The target is the putative esterase F42H10.6.

Target sequence: MVGHSESSTDAVIEPTSEELLAEQVRVFNKMKGSTNFNRVAEDVYPVEVTKSKLVCEMVVQHQHLNSKGTLHGGQTATLTDVITARAVGVTVKDKGMASVELAVSYLLPVKVGDVLEITAHVLKVGRTMAFTDCEFRRKSDGKMSAKGKHTLAFLPNQPGISVENGTQF

Starting minibinder sequence: MSRLSGEEQEELMRLALRAARRFFKQFGIDLRKLNPDEKRAIARAIVFKGPGFDLTPKDIVAFGDRLLEAAEREQRAQ

Structure prediction before any mutation:
């Protein structure tokens, strides 16, 4: 009987969500010492991971604020960039990536002490590009504070990033 | 799975609680004003950001819960 031991259902070699999360915790732990601009994500902690979704949390601190005392729009844009790229990198590990489009709509203010839930979705992974979005929600009231979109191109002949040893995504 | 010794667990908790005290003071955080989801997220963030122990997600949740319990007890005693 052929189909019962078939390795294609060995998509059981696919990691569980728990294993994916453990991997991403190690990845984000290594980013805490980064010297490049991705250090903007140093305060982000992953809480849920699947092949198509990465959920993170961040406590908003004074270094994240604009001069008006609310979350800086650039902080949100950079988190969109970094976290959606990490979401694609959960399954795409053999290719480097570069941004093609990064867009953010800002909907509600976020202040120091707020806890953000940041949800990146991998919408599509094509041969040469990946399409993602990102939602920012305040844990205090569940309301969406921002919505991001990030389109990535895969770089030919360039391996994906091992954050354990590198700073490039 | 990374398993910490009893001594390592005690060290982790001492360091995490010290970091929590600094964090709450620096940002004026009153745990009584936070919902449970916010409190747990803050506790996990402190444990995750802390010393370089190689913690599993389960460890981070478990130590975060212990941290939150201790921190709430301390704030009530103040």
């Amino acid at each position: 009987m052929v189909g019962h031991s078939e390795s294609s259902t060995d998509a059981v070699i696919e990691p569980t969500s728990e294993e994916l999360l453990a991997e991403q915790v190690r990845v984000f732990n290594k980013m805490k010492g980064s010297t490049n601009f991705n250090r903007v994500a140093e305060d982000v902690y992953p809480v849920e991971v699947t092949k198509s979704k990465l959920v993170c949390e961040m406590v908003v601190q004074h270094q994240h604020l604009n001069s008006k005392g609310t979350l800086h729009g650039g902080q949100t844009a950079t988190l969109t960039d970094v976290i959606t790229a990490r979401a694609v990198g959960v399954t795409v590990k053999d290719k480097g990536m570069a941004s093609v489009e990064l867009a953010v709509s800002y909907l509600l203010p976020v202040k120091v002490g707020d806890v953000l839930e940041i949800t990146a979705h991998v919408l599509k992974v094509g041969r040469t590009m990946a399409f993602t979005d990102c939602e920012f929600r305040r844990k205090s009231d569940g309301k969406m504070s921002a919505k991001g979109k990030h389109t990535l191109a895969f770089l030919p002949n360039q391996p994906g990033i091992s954050v354990e040893n590198g700073t490039q995504f | 799975m990374s398993r910490l010794s009893g001594e390592e667990q005690e060290e982790l908790m001492r360091l995490a609680l010290r970091a929590a005290r600094r964090f709450f003071k620096q940002f004026g955080i009153d745990l009584r004003k936070l919902n449970p989801d916010e409190k747990r997220a803050i506790a996990r963030a402190i444990v995750f950001k802390g010393p370089g122990f190689d913690l599993t997600p389960k460890d981070i949740v478990a130590f975060g819960d212990r941290l939150l319990e201790a921190a709430e007890r301390e704030q009530r005693a103040q």

Every structure and outcome here is a computed prediction, untested by experiment.

## Mutant 1: K49→N

Problem: Binder K49, on helix 2, forms a salt bridge with target D43. How does K49→N affect recognition of the target?

Solution: Predicted recognition suffers badly, so the starting design remains the parent, meaning the best design so far. The mutant has no reliably modelled pose. Asparagine is short and neutral, and probably cannot replace lysine's pairing with the acid.

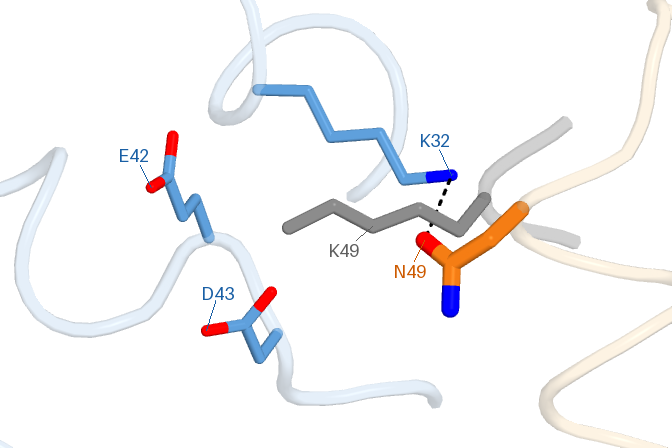
K49→N beside target K32, E42 and D43, with the old side chain gray, the new one orange and target residues blue. The close-ups each come from a single predicted structure, whose polar contacts are dashed; some don't hold up in repeat predictions, and the text doesn't count them.

## Mutant 2: K49→Y

Problem: K49→Y puts an aromatic ring in place of the binder lysine that pairs with target D43. Is this a gain-of-binding mutant?

Solution: No, it is predicted to lose much of its binding, and the parent stays. Its placement on the target is uncertain. Tyrosine offers bulk and a hydroxyl but no positive charge, which may be what matters here.

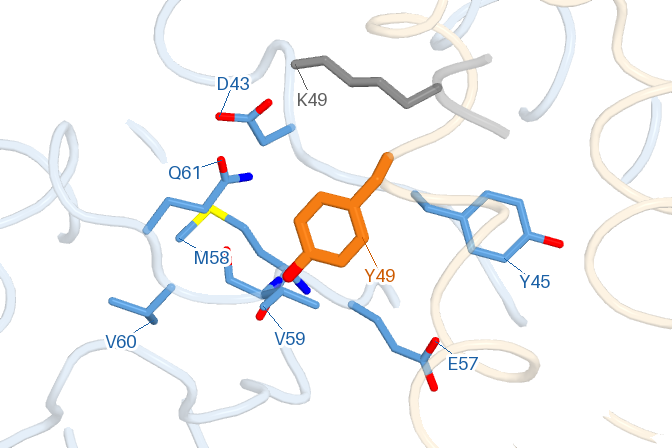
K49→Y overlaid on the parent's pose, with target D43, Y45 and E57 through Q61.

## Mutant 3: I60→L

Problem: Binder I60, on helix 3, rests against target Y45. Does I60→L reduce binding?

Solution: Yes, it reduces predicted binding, and isoleucine is kept. No dependable pose emerges to explain why. Leucine is equally large but branches farther from the backbone, so shape may count as well as hydrophobicity.

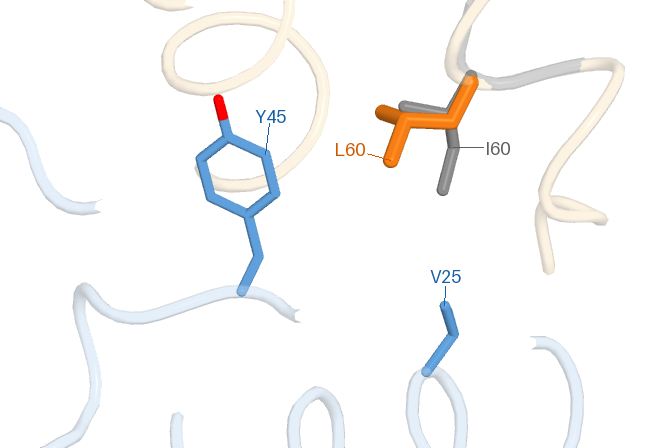
I60→L with target V25 and Y45.

## Mutant 4: P57→L

Problem: Binder P57, on helix 3, nestles against L21, A22 and V25 of a target helix. Would P57→L bind more weakly than the parent, or more strongly?

Solution: More weakly, the prediction says, so proline stays. Leucine touches only target L21. The compact proline ring probably fits this surface more closely than a projecting side chain can.

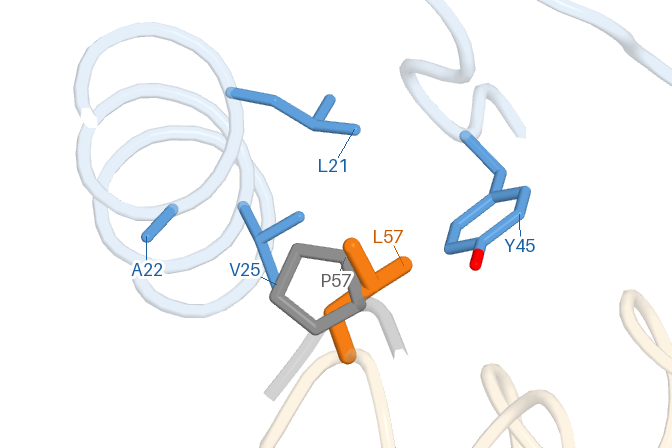
P57→L with target L21, A22, V25 and Y45.

## Mutant 5: F48→Q

Problem: Binder F48, on helix 2, sits among target V25, F28, N29, K32 and Y45, and its backbone hydrogen-bonds to K32. Does F48→Q make a stronger binder than the parent, or a weaker one?

Solution: A far weaker one, as modelled, and the swap is dropped. The mutant cannot be placed with confidence. Polar, flexible glutamine is likely a poor substitute for a broad ring in this largely hydrophobic patch.

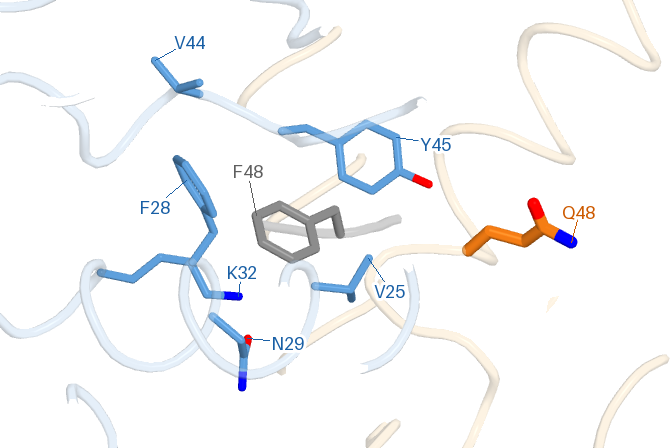
F48→Q overlaid on the parent's pose, with target V25, F28, N29, K32, V44 and Y45.

## Mutant 6: Q26→T

Problem: Binder Q26, on helix 1, only grazes target H62. With Q26→T, is binding tightened or loosened?

Solution: Seemingly neither, by computation, and the parent is unchanged. Threonine also just brushes H62, so little appears to depend on this side chain. Elsewhere, binder R44 loses its salt bridge to target E57 at no evident cost.

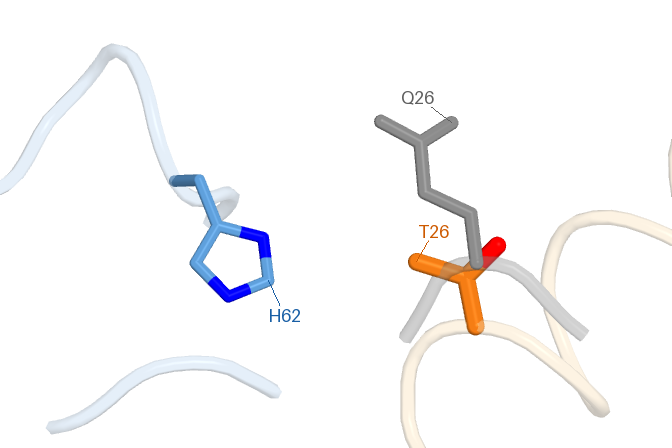
Q26→T with target H62.

## Mutant 7: D37→Y

Problem: Binder D37, on helix 2, lies against target K139 and forms a salt bridge with it, but is also near the like charge of target E57. What does D37→Y do to recognition?

Solution: Modelled recognition suffers greatly, so aspartate remains. The mutant's pose is unresolved. Removing the charge should ease repulsion from E57, but losing the attraction to K139, or fitting in a bulky ring, may cost more.

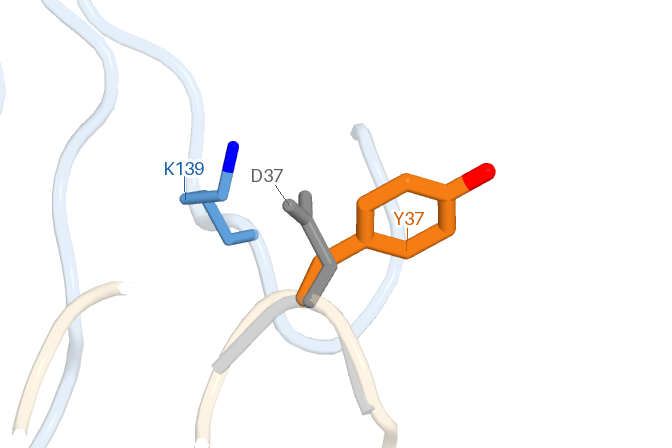
D37→Y with target K139.

## Mutant 8: R44→S

Problem: Binder R44, on helix 2, leans on target Y45 and forms a salt bridge with target E57. Should R44→S count as a gain of binding?

Solution: No, predicted binding falls steeply, and arginine stays. There is no trustworthy pose, but serine is probably too short to reach either partner. Since Q26→T loses the salt bridge without apparent harm, contact with Y45 may be the greater loss.

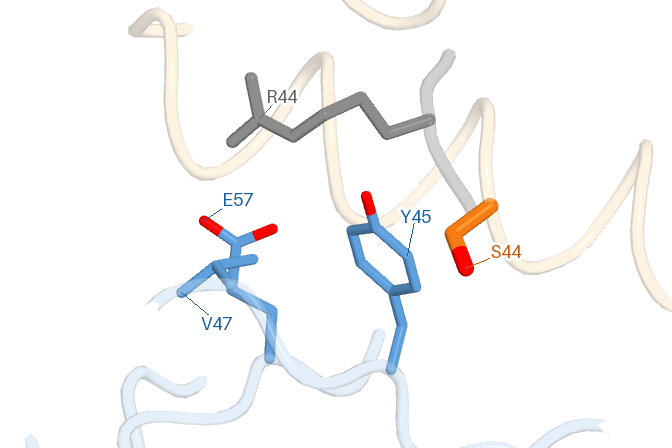
R44→S overlaid on the parent's pose, with target Y45, V47 and E57.

## Mutant 9: K49→E

Problem: K49→E reverses the charge on the binder's side of the salt bridge to target D43. Does it reduce binding?

Solution: Yes, computed binding drops sharply, and lysine is retained. No convincing complex forms in the prediction. Glutamate would likely repel D43, though the large losses with neutral asparagine and tyrosine suggest that giving up lysine is damaging in itself.

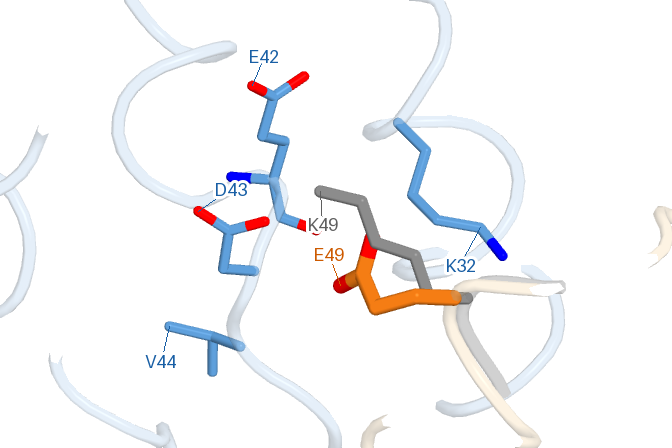
K49→E with target K32, E42, D43 and V44.

## Mutant 10: N35→T

Problem: Binder N35, in the loop before helix 2, hydrogen-bonds to the backbone of target K139. Would N35→T bind more weakly or more strongly than the parent?

Solution: Much more weakly, by prediction, so the swap is discarded. How the mutant sits is unclear. Threonine can form hydrogen bonds, but its shorter, branched side chain may miss the backbone or reshape the binder's loop.

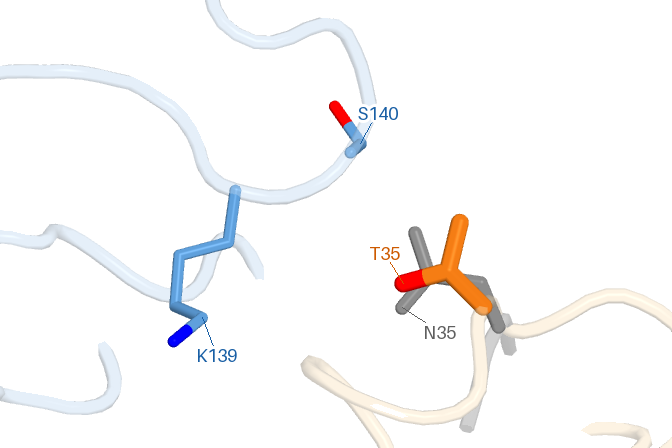
N35→T with target K139 and S140.

## Mutant 11: G50→Q

Problem: Binder G50, in the loop after helix 2, makes only glancing contact with target K32. Which better describes G50→Q, stronger than the parent or weaker?

Solution: Stronger, as predicted, and it becomes the parent. Glutamine still only skims K32, while binder R44 loses its salt bridge to target E57 and binder F48 loses contact with target V25. These contacts do not explain the gain. Replacing flexible glycine might steady the loop.

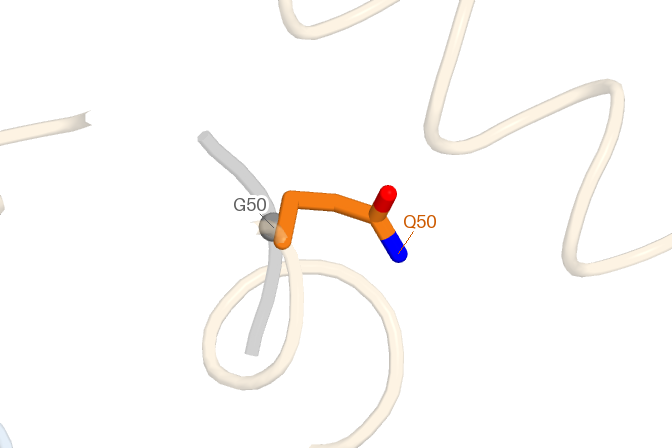
G50→Q, with no target residue near enough to be drawn.

## Mutant 12: L34→K

Problem: Binder L34, in the loop between helices 1 and 2, has no consistent contact with the target. Does L34→K tighten binding or loosen it?

Solution: It tightens modelled binding, and K34 joins Q50 in the parent. The lysine hydrogen-bonds to the backbone of target G113, which leucine's side chain cannot do, and this plausibly helps. Other shifts may contribute: binder E38 now touches target V115, and binder K49 gains a salt bridge to target E42. Binder Q26, however, loses a hydrogen bond to target H62.

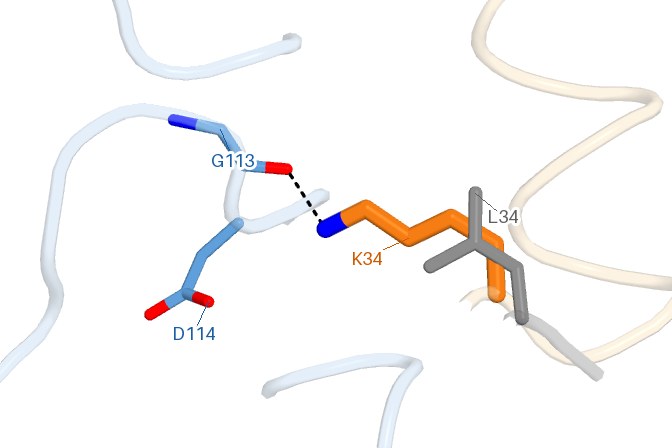
L34→K with target G113 and D114.

## Mutant 13: F27→N

Problem: Binder F27, on helix 1, lies against target Q61, H62 and V112. What is the effect of F27→N on recognition?

Solution: Predicted recognition improves, and N27 is carried forward. Asparagine keeps contact with Q61 and V112 and hydrogen-bonds to the backbone of H62. Binder Q26 also gains a backbone hydrogen bond to H62, and binder I29 meets target G113. A small amide may suit this partly polar surface better than a ring, letting its neighbours settle closer.

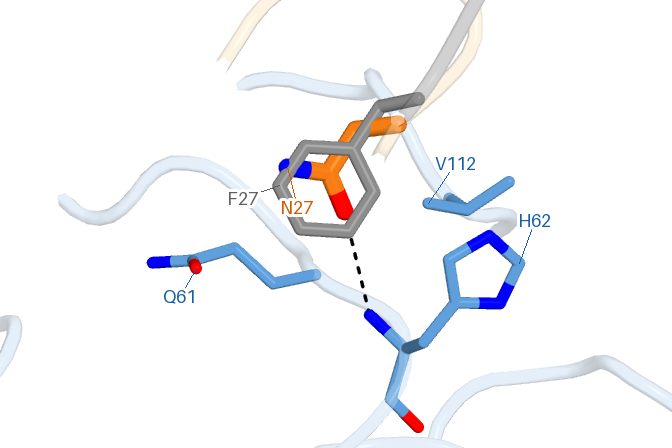
F27→N with target Q61, H62 and V112.

## Mutant 14: P57→L

Problem: In a parent now carrying N27, K34 and Q50, binder P57 still rests on target L21, A22 and V25. Is P57→L a gain-of-binding swap here?

Solution: No, it loses predicted binding, and proline is kept. Leucine again reaches only L21, and binder I60 loses the contact it has with target V25 in this parent. The repeated result suggests a local mismatch in shape.

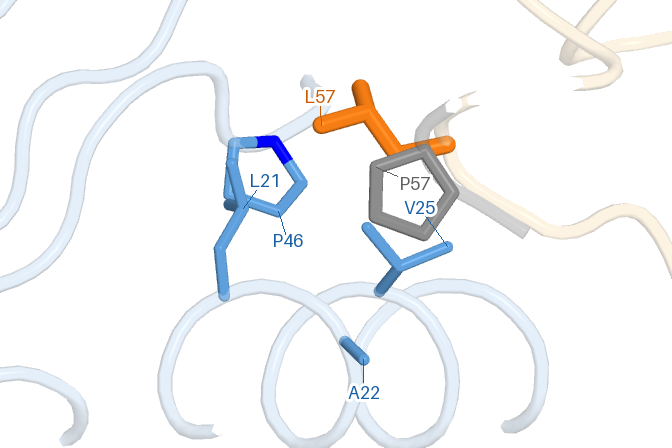
P57→L with target L21, A22, V25 and P46.

## Mutant 15: F48→W

Problem: Binder F48 now touches target F28, N29, K32 and Y45, with its backbone hydrogen-bonded to K32. Does F48→W reduce binding?

Solution: No, computed binding holds about level, and the parent stays. Tryptophan keeps the same partners and the hydrogen bond. The site seems to accept a larger aromatic ring without rewarding it.

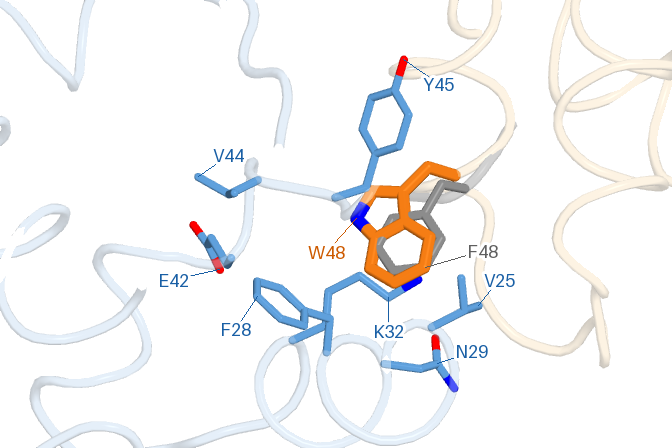
F48→W with target V25, F28, N29, K32, E42, V44 and Y45.

## What the target wants

The best design carries F27→N, L34→K and G50→Q. It is predicted to bind far better than the start, with a confidently modelled interface.

Final sequence: MSRLSGEEQEELMRLALRAARRFFKQNGIDLRKKNPDEKRAIARAIVFKQPGFDLTPKDIVAFGDRLLEAAEREQRAQ

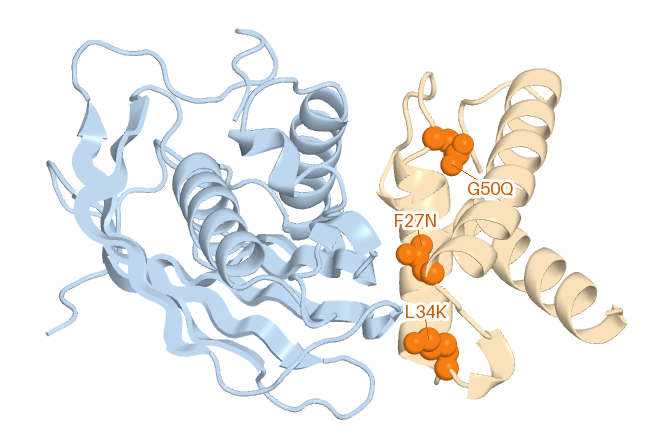
The whole final complex, with the target pale blue, the binder pale orange and side chains that differ from the start as orange spheres.

On binder helix 2, the predictions favor an aromatic ring at 48 against target F28, N29, K32 and Y45, lysine at 49 facing target E42 and D43, and a long arginine at 44 on target Y45. Aspartate is favored over tyrosine at 37, although it is not among the final contacts. On helix 3, compact P57 and branched I60 suit the hydrophobic target helix around V25.

The predictions also favor polar side chains that reach the target's backbone: binder N27 to H62, K34 to G113 and N35 to K139. Glutamine is preferred to glycine at binder position 50, for unclear reasons. Binder F23 and I42 cover target V59, and binder E38 and A41 meet target K139, but no swap probes them.

The changes to avoid, by these predictions, are removing the positive charge at binder position 49, trading the ring at 48 for glutamine, shortening 44 to serine, and placing threonine at 35, tyrosine at 37 or leucine at 57 or 60.